# Reshaping a minibinder against a bacterial ACT domain protein

The binder covers a small patch on a bacterial ACT domain-containing protein: a loop with exposed hydrophobic side chains, the strand that follows it, and a few charged residues nearby.

Target sequence: MTRALRFSRVPGSFAISRLAAHAAVPEWALRGLFFSVTSTGEELSIVCAGAQVPAEIVHENGWACLKLHGPFPFSETGILASFVRPLSERAIPIFAVSTFDTDYVLVKEEWVEKAVQALREAGHEEAQGQNP

Starting design, a three-helix minibinder of 84 residues: MSERERLRREFLRLLRRAHRRTRRRIERARRRGKPVDEAQARERLDHYESLVASVERNRNSVSRYRSGIRAVRRRQRAIAAALR

This is the structural model for those sequences.
């Protein structure tokens, strides 16, 4: 029996951008209520609202964002895994972002209805109108 | 055809031209026996390849295409100067 998780859709359409590893974090990346910036020494990876991304930046538009409702203690294992397993079983591509409190899972907008259905069939519950 | 789609097509043409011109400049520098930073040369060409693919998959506003065209022209001038 998998623990039932609650989730909601973060409003908006998101993009995932790739910049050079040593690029400065651009100001447009830091706008809005949800963004994520990851620097690895090999790339600068940015999630933000898609309308903000300049056309000359390598990016993929059209991502919906699903927020897991936490918080979860670090000692609790398998949360993200149990959430994304039903998506993986249906070959739905994802992009995951973890935070101190929880996880966010991005899916392409054309897959979001299938993703939500798969999550419900796995016993997870979609909440309405939650803030990110 | 809409103004947005015209500009998207213009942007793609510019990017493909920028890719070809950058390749030709690198090749010319090599034939002249000039030192060429091969990692930077590869990065410059890979950038245009990735950006063409990105623009083919995306839609942007008229203003984003206009500013993107200006940015690519500026970058091309810098590459031309660096490889002179």
């Amino acid at each position: 029996m998998t623990r039932a998780l609650r989730f909601s859709r973060v409003p908006g359409s998101f993009a995932i951008s790739r910049l050079a590893a040593h690029a400065a974090v651009p100001e447009w990346a830091l706008r809005g209520l949800f963004f994520s910036v990851t620097s690895t020494g090999e790339e600068l990876s940015i999630v933000c609202a898609g309308a903000q991304v300049p056309a000359e930046i390598v990016h993929e538009n059209g991502w919906a964002c699903l927020k897991l409702h936490g918080p979860f203690p670090f000692s609790e294992t398998g949360i993200l895994a149990s959430f994304v397993r039903p998506l993986s079983e249906r070959a739905i591509p994802i992009f995951a972002v973890s935070t101190f409190d929880t996880d966010y899972v991005l899916v392409k907008e054309e897959w979001v209805e299938k993703a939500v259905q798969a999550l419900r069939e796995a016993g997870h519950e979609e909440a309405q109108g939650q803030n990110p | 055809m809409s103004e947005r789609e015209r500009l998207r097509r213009e942007f793609l043409r510019l990017l493909r031209r920028a890719h070809r011109r950058t390749r030709r400049r690198i090749e010319r520098a090599r034939r002249r026996g000039k030192p060429v930073d091969e990692a930077q040369a590869r990065e410059r060409l890979d950038h245009y390849e990735s950006l063409v693919a990105s623009v083919e998959r995306n839609r942007n506003s008229v203003s984003r295409y206009r500013s993107g065209i200006r940015a690519v022209r500026r970058r091309q001038r810098a590459i031309a100067a660096a490889l002179r």

All structures and binding effects described here come from computation, not experiment. Each variant is made from the best design so far, the incumbent, and compared with it.

1. What does S50R/N60Q/A81E do? Predicted binding is stronger, and this variant becomes the incumbent. Binder Arg50 keeps the serine's contact with target Val58 and also reaches target Arg18, despite their like charges. In the binder's loop, Gln60 still rests against target Ala55 and adds a hydrogen bond to target His59. Binder Glu43 gains a salt bridge to target Arg18, while position 81 has no steady contact. Longer reach may help, but no single replacement can take the credit.

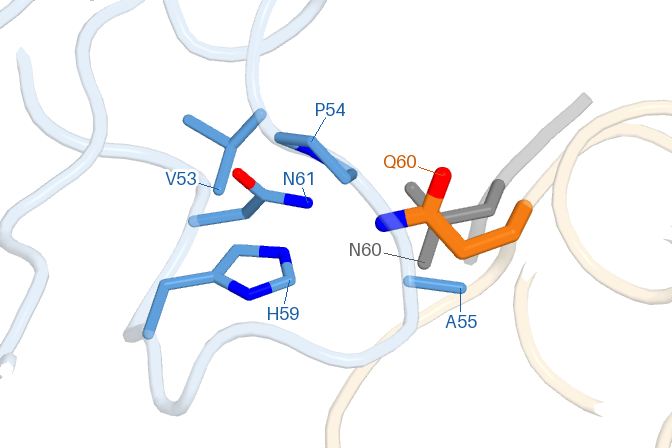
N60Q near target Ala55 and His59, with the old side chain in gray, the new one in orange and target residues in blue. The close-ups each come from a single predicted structure, whose polar contacts are dashed; only those that persist from model to model count as bonds in the text.

2. How does F11Y/S54K/N58Q fare? Predicted binding is much weaker, and the binder cannot be placed reliably. In the incumbent, Phe11 lies against target Ala55 and Glu56, while binder Ser54 and Asn58 hydrogen-bond to the target strand's backbone. Longer side chains may not fit such close quarters.

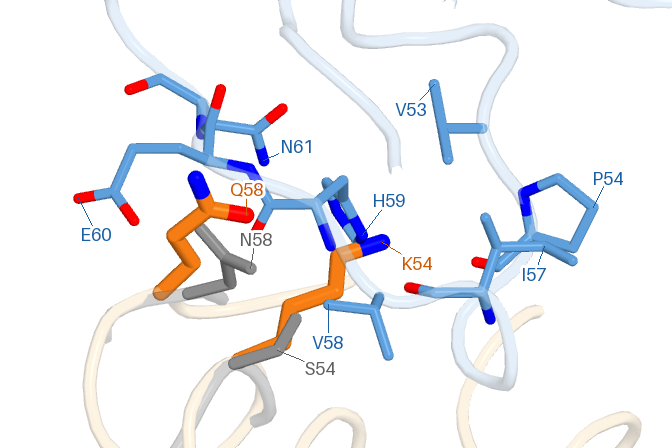
N58Q and S54K laid onto the incumbent's pose, beside target Val58, His59 and Asn61.

3. What about R50T/R57T/A71N? This set is expected to hurt badly, and no dependable binding arrangement emerges. It removes the binder's Arg50, which reaches target Arg18, and its Arg57, which forms a salt bridge with target Glu60. Short, neutral threonine probably does neither job. The binder's Ala71, which sits against target Glu56, also gives way to something larger.

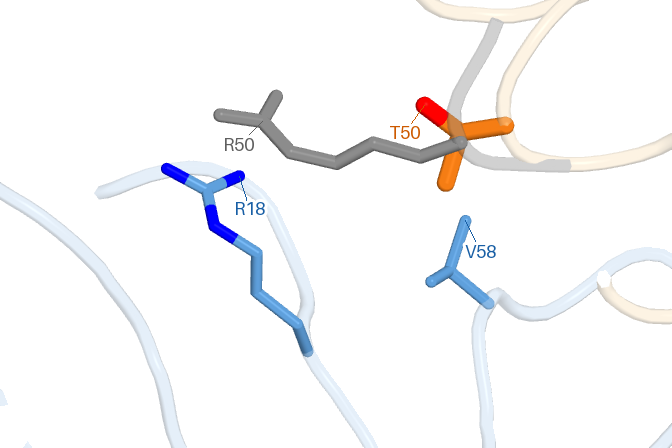
R50T beside target Arg18 and Val58.

4. Does E27D/E56R/R64K make a difference? Predicted affinity increases, and all three replacements carry forward. On the binder's third helix, Arg64 touches target Pro54 and hydrogen-bonds to the backbone of target Ala51. Lys64 instead bonds to the backbones of target Ala51 and Val53, plausibly because its amine suits exposed carbonyls. Binder positions 27 and 56 make no steady contact, though they could contribute indirectly.

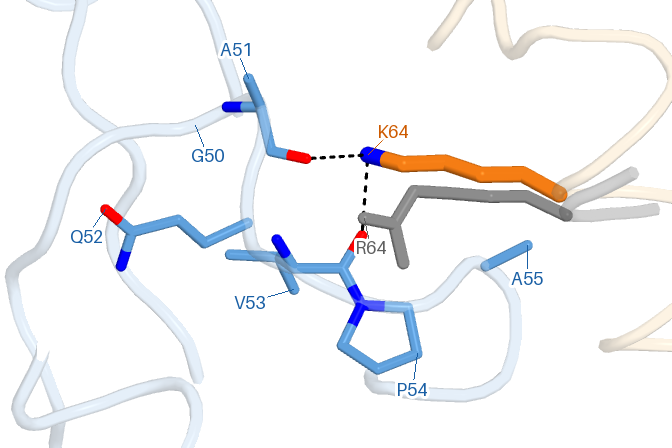
R64K near target Ala51, Val53 and Pro54.

5. What follows from S54H/N58L/K64Y? The predicted effect is strongly negative, leaving the binder's position uncertain. All three original side chains hydrogen-bond to the target's backbone. Leucine's side chain cannot do so, and the two rings may be too bulky to take up the same bonds.

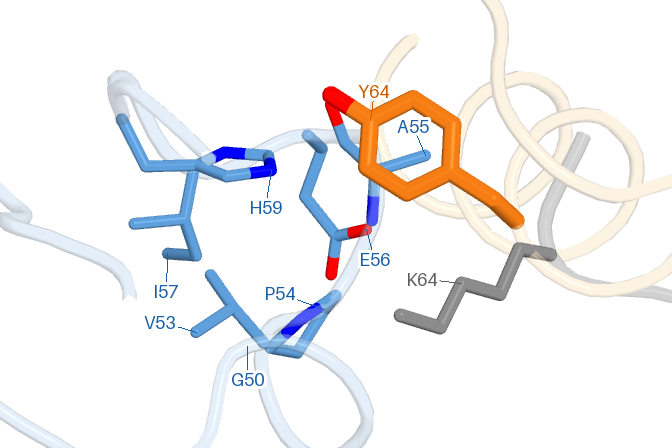
K64Y laid onto the incumbent's pose, near target Val53, Pro54 and Ala55.

6. How does R9E/E43D/E49T compare? Predicted binding is essentially unchanged, so the incumbent stays. Shortening Glu43 on the binder's second helix loses its salt bridge to target Arg18, suggesting that this pairing is dispensable. Binder positions 9 and 49 have no steady target contact before or after.

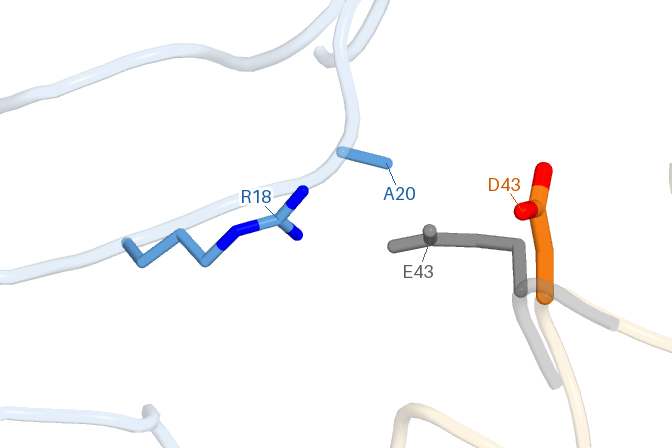
E43D near target Arg18 and Ala20.

7. What happens with L15T/E49T/A53G? Predicted binding is improved, making this the incumbent. These positions lie on the binder's first two helices, and none steadily touches the target in either design. The contacts do not explain the gain.

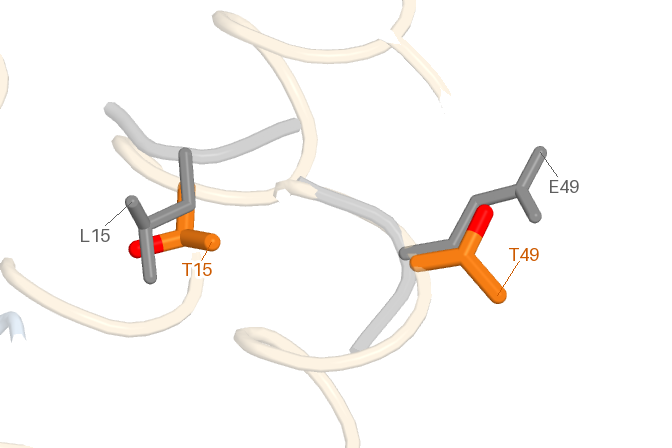
L15T and E49T, with no target residue close enough to draw.

8. Where does F11Q/R57Y/K64Y lead? Predicted affinity decreases sharply, with no trustworthy placement of the binder. The replacements take away the ring lying against target Ala55 and Glu56, the charge paired with target Glu60, and the lysine bonded to the target's backbone. Any of these losses could matter.

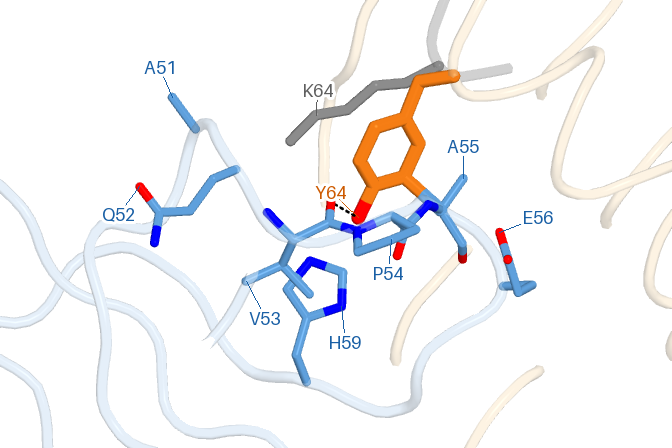
K64Y near target Ala51, Val53 and Ala55.

9. What is the effect of F11I/R50L/R59L? Predicted binding is reduced. On the binder's first helix, Ile11 only grazes target Ala55, whereas phenylalanine covers both it and Glu56. Binder Leu50 still meets target Arg18 and Val58, and binder position 59 just brushes target Asn61 either way. The lost ring is a plausible cause, though it is not tested alone.

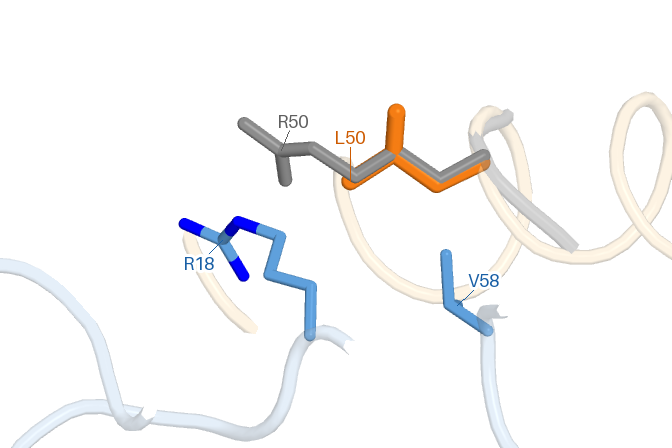
R50L beside target Arg18 and Val58.

10. How does R50M/K64H/A78E turn out? The set is expected to help, and it carries forward. Binder Met50 lies against target Arg18 and Val58 as arginine does, but without bringing two positive charges together, which may be the advantage. Binder His64 retains only the backbone bond to target Ala51, while binder Gln60 gains one to target Val53. Position 78 stays out of steady contact.

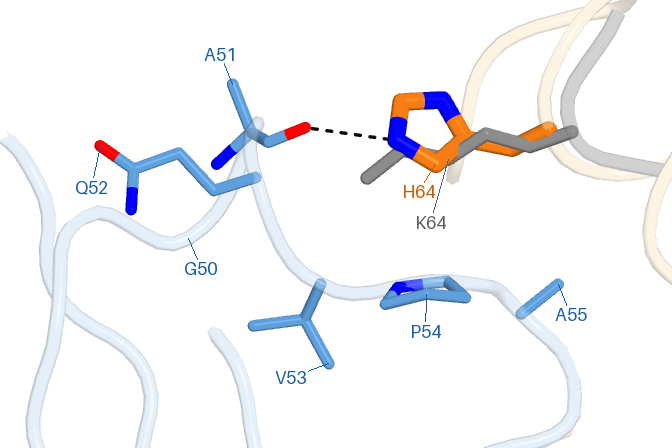
K64H near target Gly50, Ala51 and Val53.

11. What comes of F11Y/N58R/Q60T? Predicted binding is far weaker, and no reliable complex emerges. The incumbent's Asn58 and Gln60 form hydrogen bonds spanning target Val53, His59 and Asn61. Arginine and threonine probably cannot reproduce the geometry of these amides. The effect of the added hydroxyl at binder position 11 cannot be separated out.

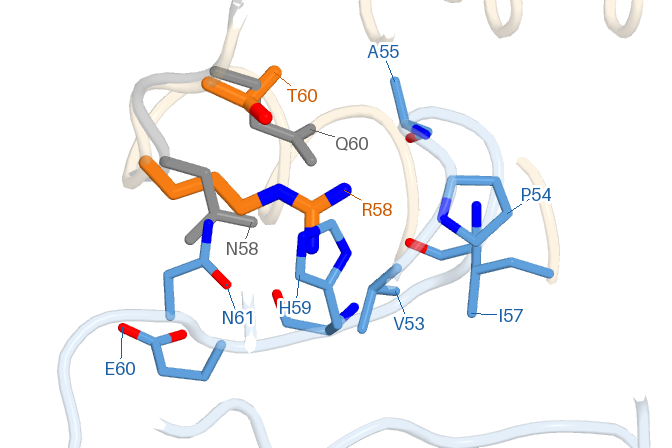
N58R and Q60T laid onto the incumbent's pose, near target Val53, His59 and Asn61.

12. And L51R/R57N/G68L? The predicted effect is large and negative, with the binding arrangement unresolved. Binder Leu51, nestled against target Glu56 and Val58, becomes charged, and binder position 57 loses the charge that complements target Glu60. Binder Gly68 skims target Ala55 and Glu56, so a leucine there may crowd the loop.

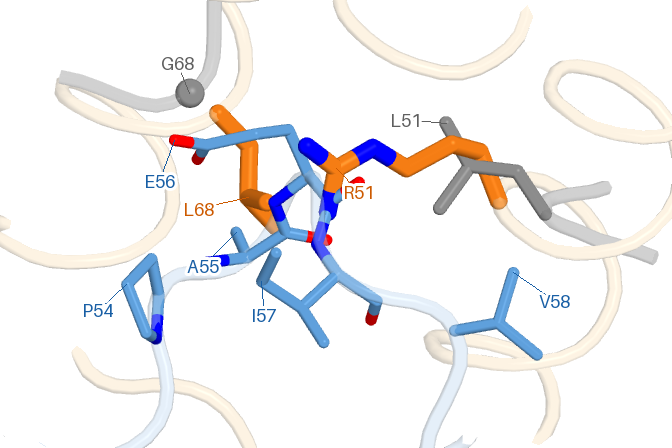
L51R and G68L laid onto the incumbent's pose, near target Ala55, Glu56 and Val58.

13. What does M50I/Q60S/A71K change? Predicted affinity decreases steeply. Binder Ile50 keeps target Val58 but misses Arg18, and binder Ser60 lacks glutamine's hydrogen bonds to target Val53 and His59. Binder Lys71 adds a salt bridge to target Glu56, but any benefit appears to be outweighed by the lost reach.

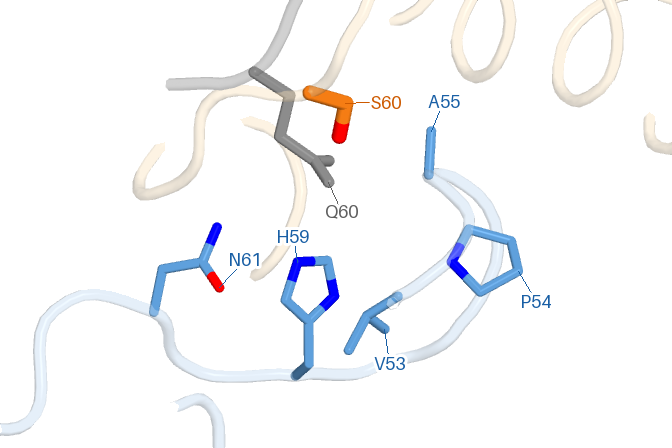
Q60S near target Val53, Ala55 and His59.

14. How does H47R/M50S/H64Q perform? Predicted binding is greatly reduced. Binder Arg47, replacing a histidine that hardly meets the target, bonds to the backbone of target Glu56, and binder Gln64 adds a backbone bond to target Val53. Binder Ser50, however, loses contact with target Arg18. That loss may contribute, and the extra hydrogen bonds do not rescue the variant.

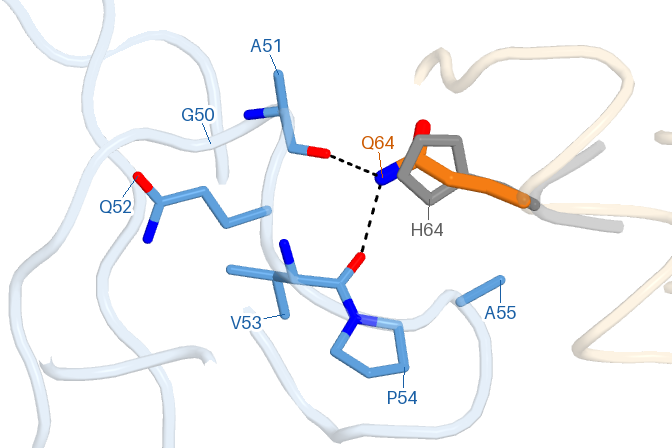
H64Q near target Ala51 and Val53.

15. What results from F11H/E43S/S54D? It is expected to hurt considerably, and the binder has no convincing placement. Binder Ser54 hydrogen-bonds to the backbone of target His59, a role that may not suit charged aspartate. Histidine makes binder position 11 more polar, while binder Glu43 has only a glancing contact with target Ala20 to lose.

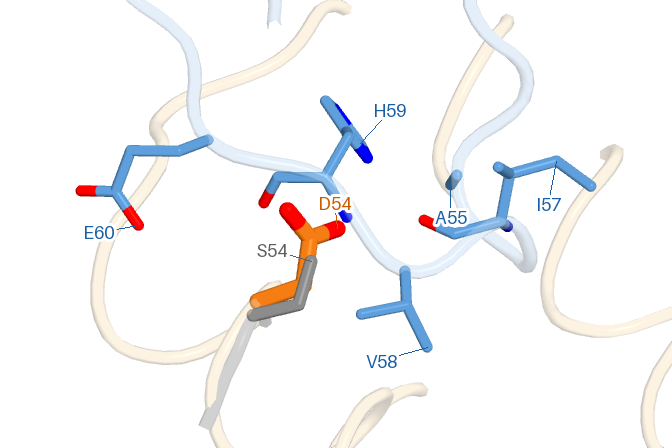
S54D laid onto the incumbent's pose, beside target Val58, His59 and Glu60.

16. What does L51K/R57Q/Q60S do? Predicted binding is much weaker. Binder Lys51 gains backbone bonds to target Ala55 and Ile57, but binder Gln57 loses the salt bridge to target Glu60, and binder Ser60 gives up the contacts with target Val53, Ala55 and His59. The binder's Phe11 also loses its hold on the target loop, suggesting a wider disturbance.

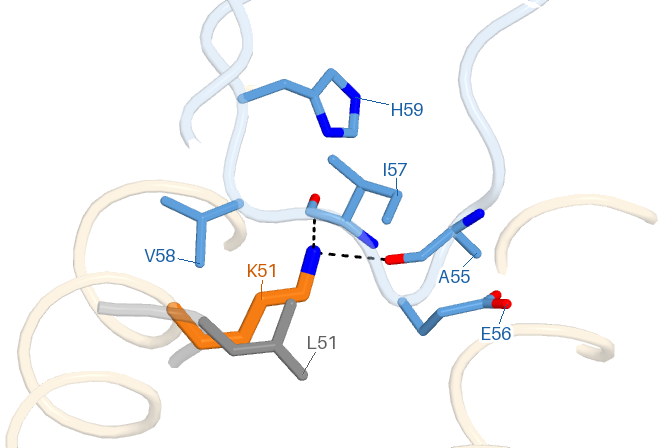
L51K near target Ala55, Glu56, Ile57 and Val58.

The best design overall is variant 10, which builds on variants 1, 4 and 7. It differs from the start by L15T/E27D/E49T/S50M/A53G/E56R/N60Q/R64H/A78E/A81E, and its predicted binding is far stronger, with a confidently modelled interface.

Final sequence: MSERERLRREFLRLTRRAHRRTRRRIDRARRRGKPVDEAQARERLDHYTMLVGSVRRNRQSVSHYRSGIRAVRRRQREIAEALR

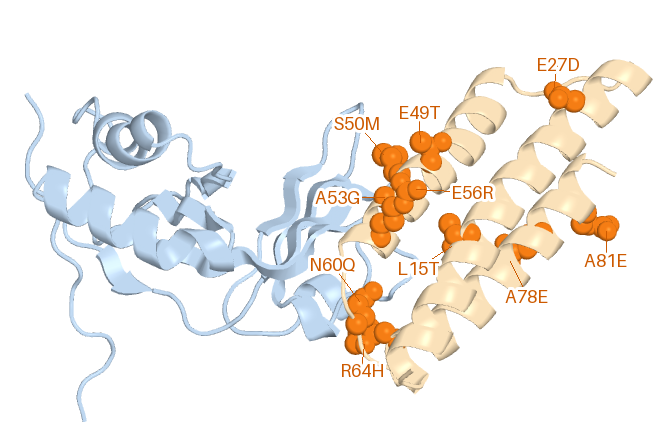
The whole final complex, with the target in pale blue, the binder in pale orange and side chains that differ from the start as orange spheres.

So what does this target want? Because replacements come in groups, the preferences at each position are inferences. The predictions favor polar side chains sized to reach the target's backbone: binder Ser54 and Asn58 along the strand, Gln60 at the loop, and histidine or lysine at 64 near target Ala51. They also favor nonpolar contact from binder Phe11, Leu51 and Ala71 around target Ala55, Glu56 and Val58. Binder position 50 does best with a long, unbranched side chain such as methionine spanning target Arg18 and Val58, and position 57 with arginine facing target Glu60.

The predictions disfavor variants that replace the binder's Phe11, Ser54 or Asn58, neutralize position 57, shorten 50 or 60 to serine or threonine, or put a positive charge at 51 or tyrosine at 64. They favor keeping this core intact over trading part of it for a new hydrogen bond or salt bridge.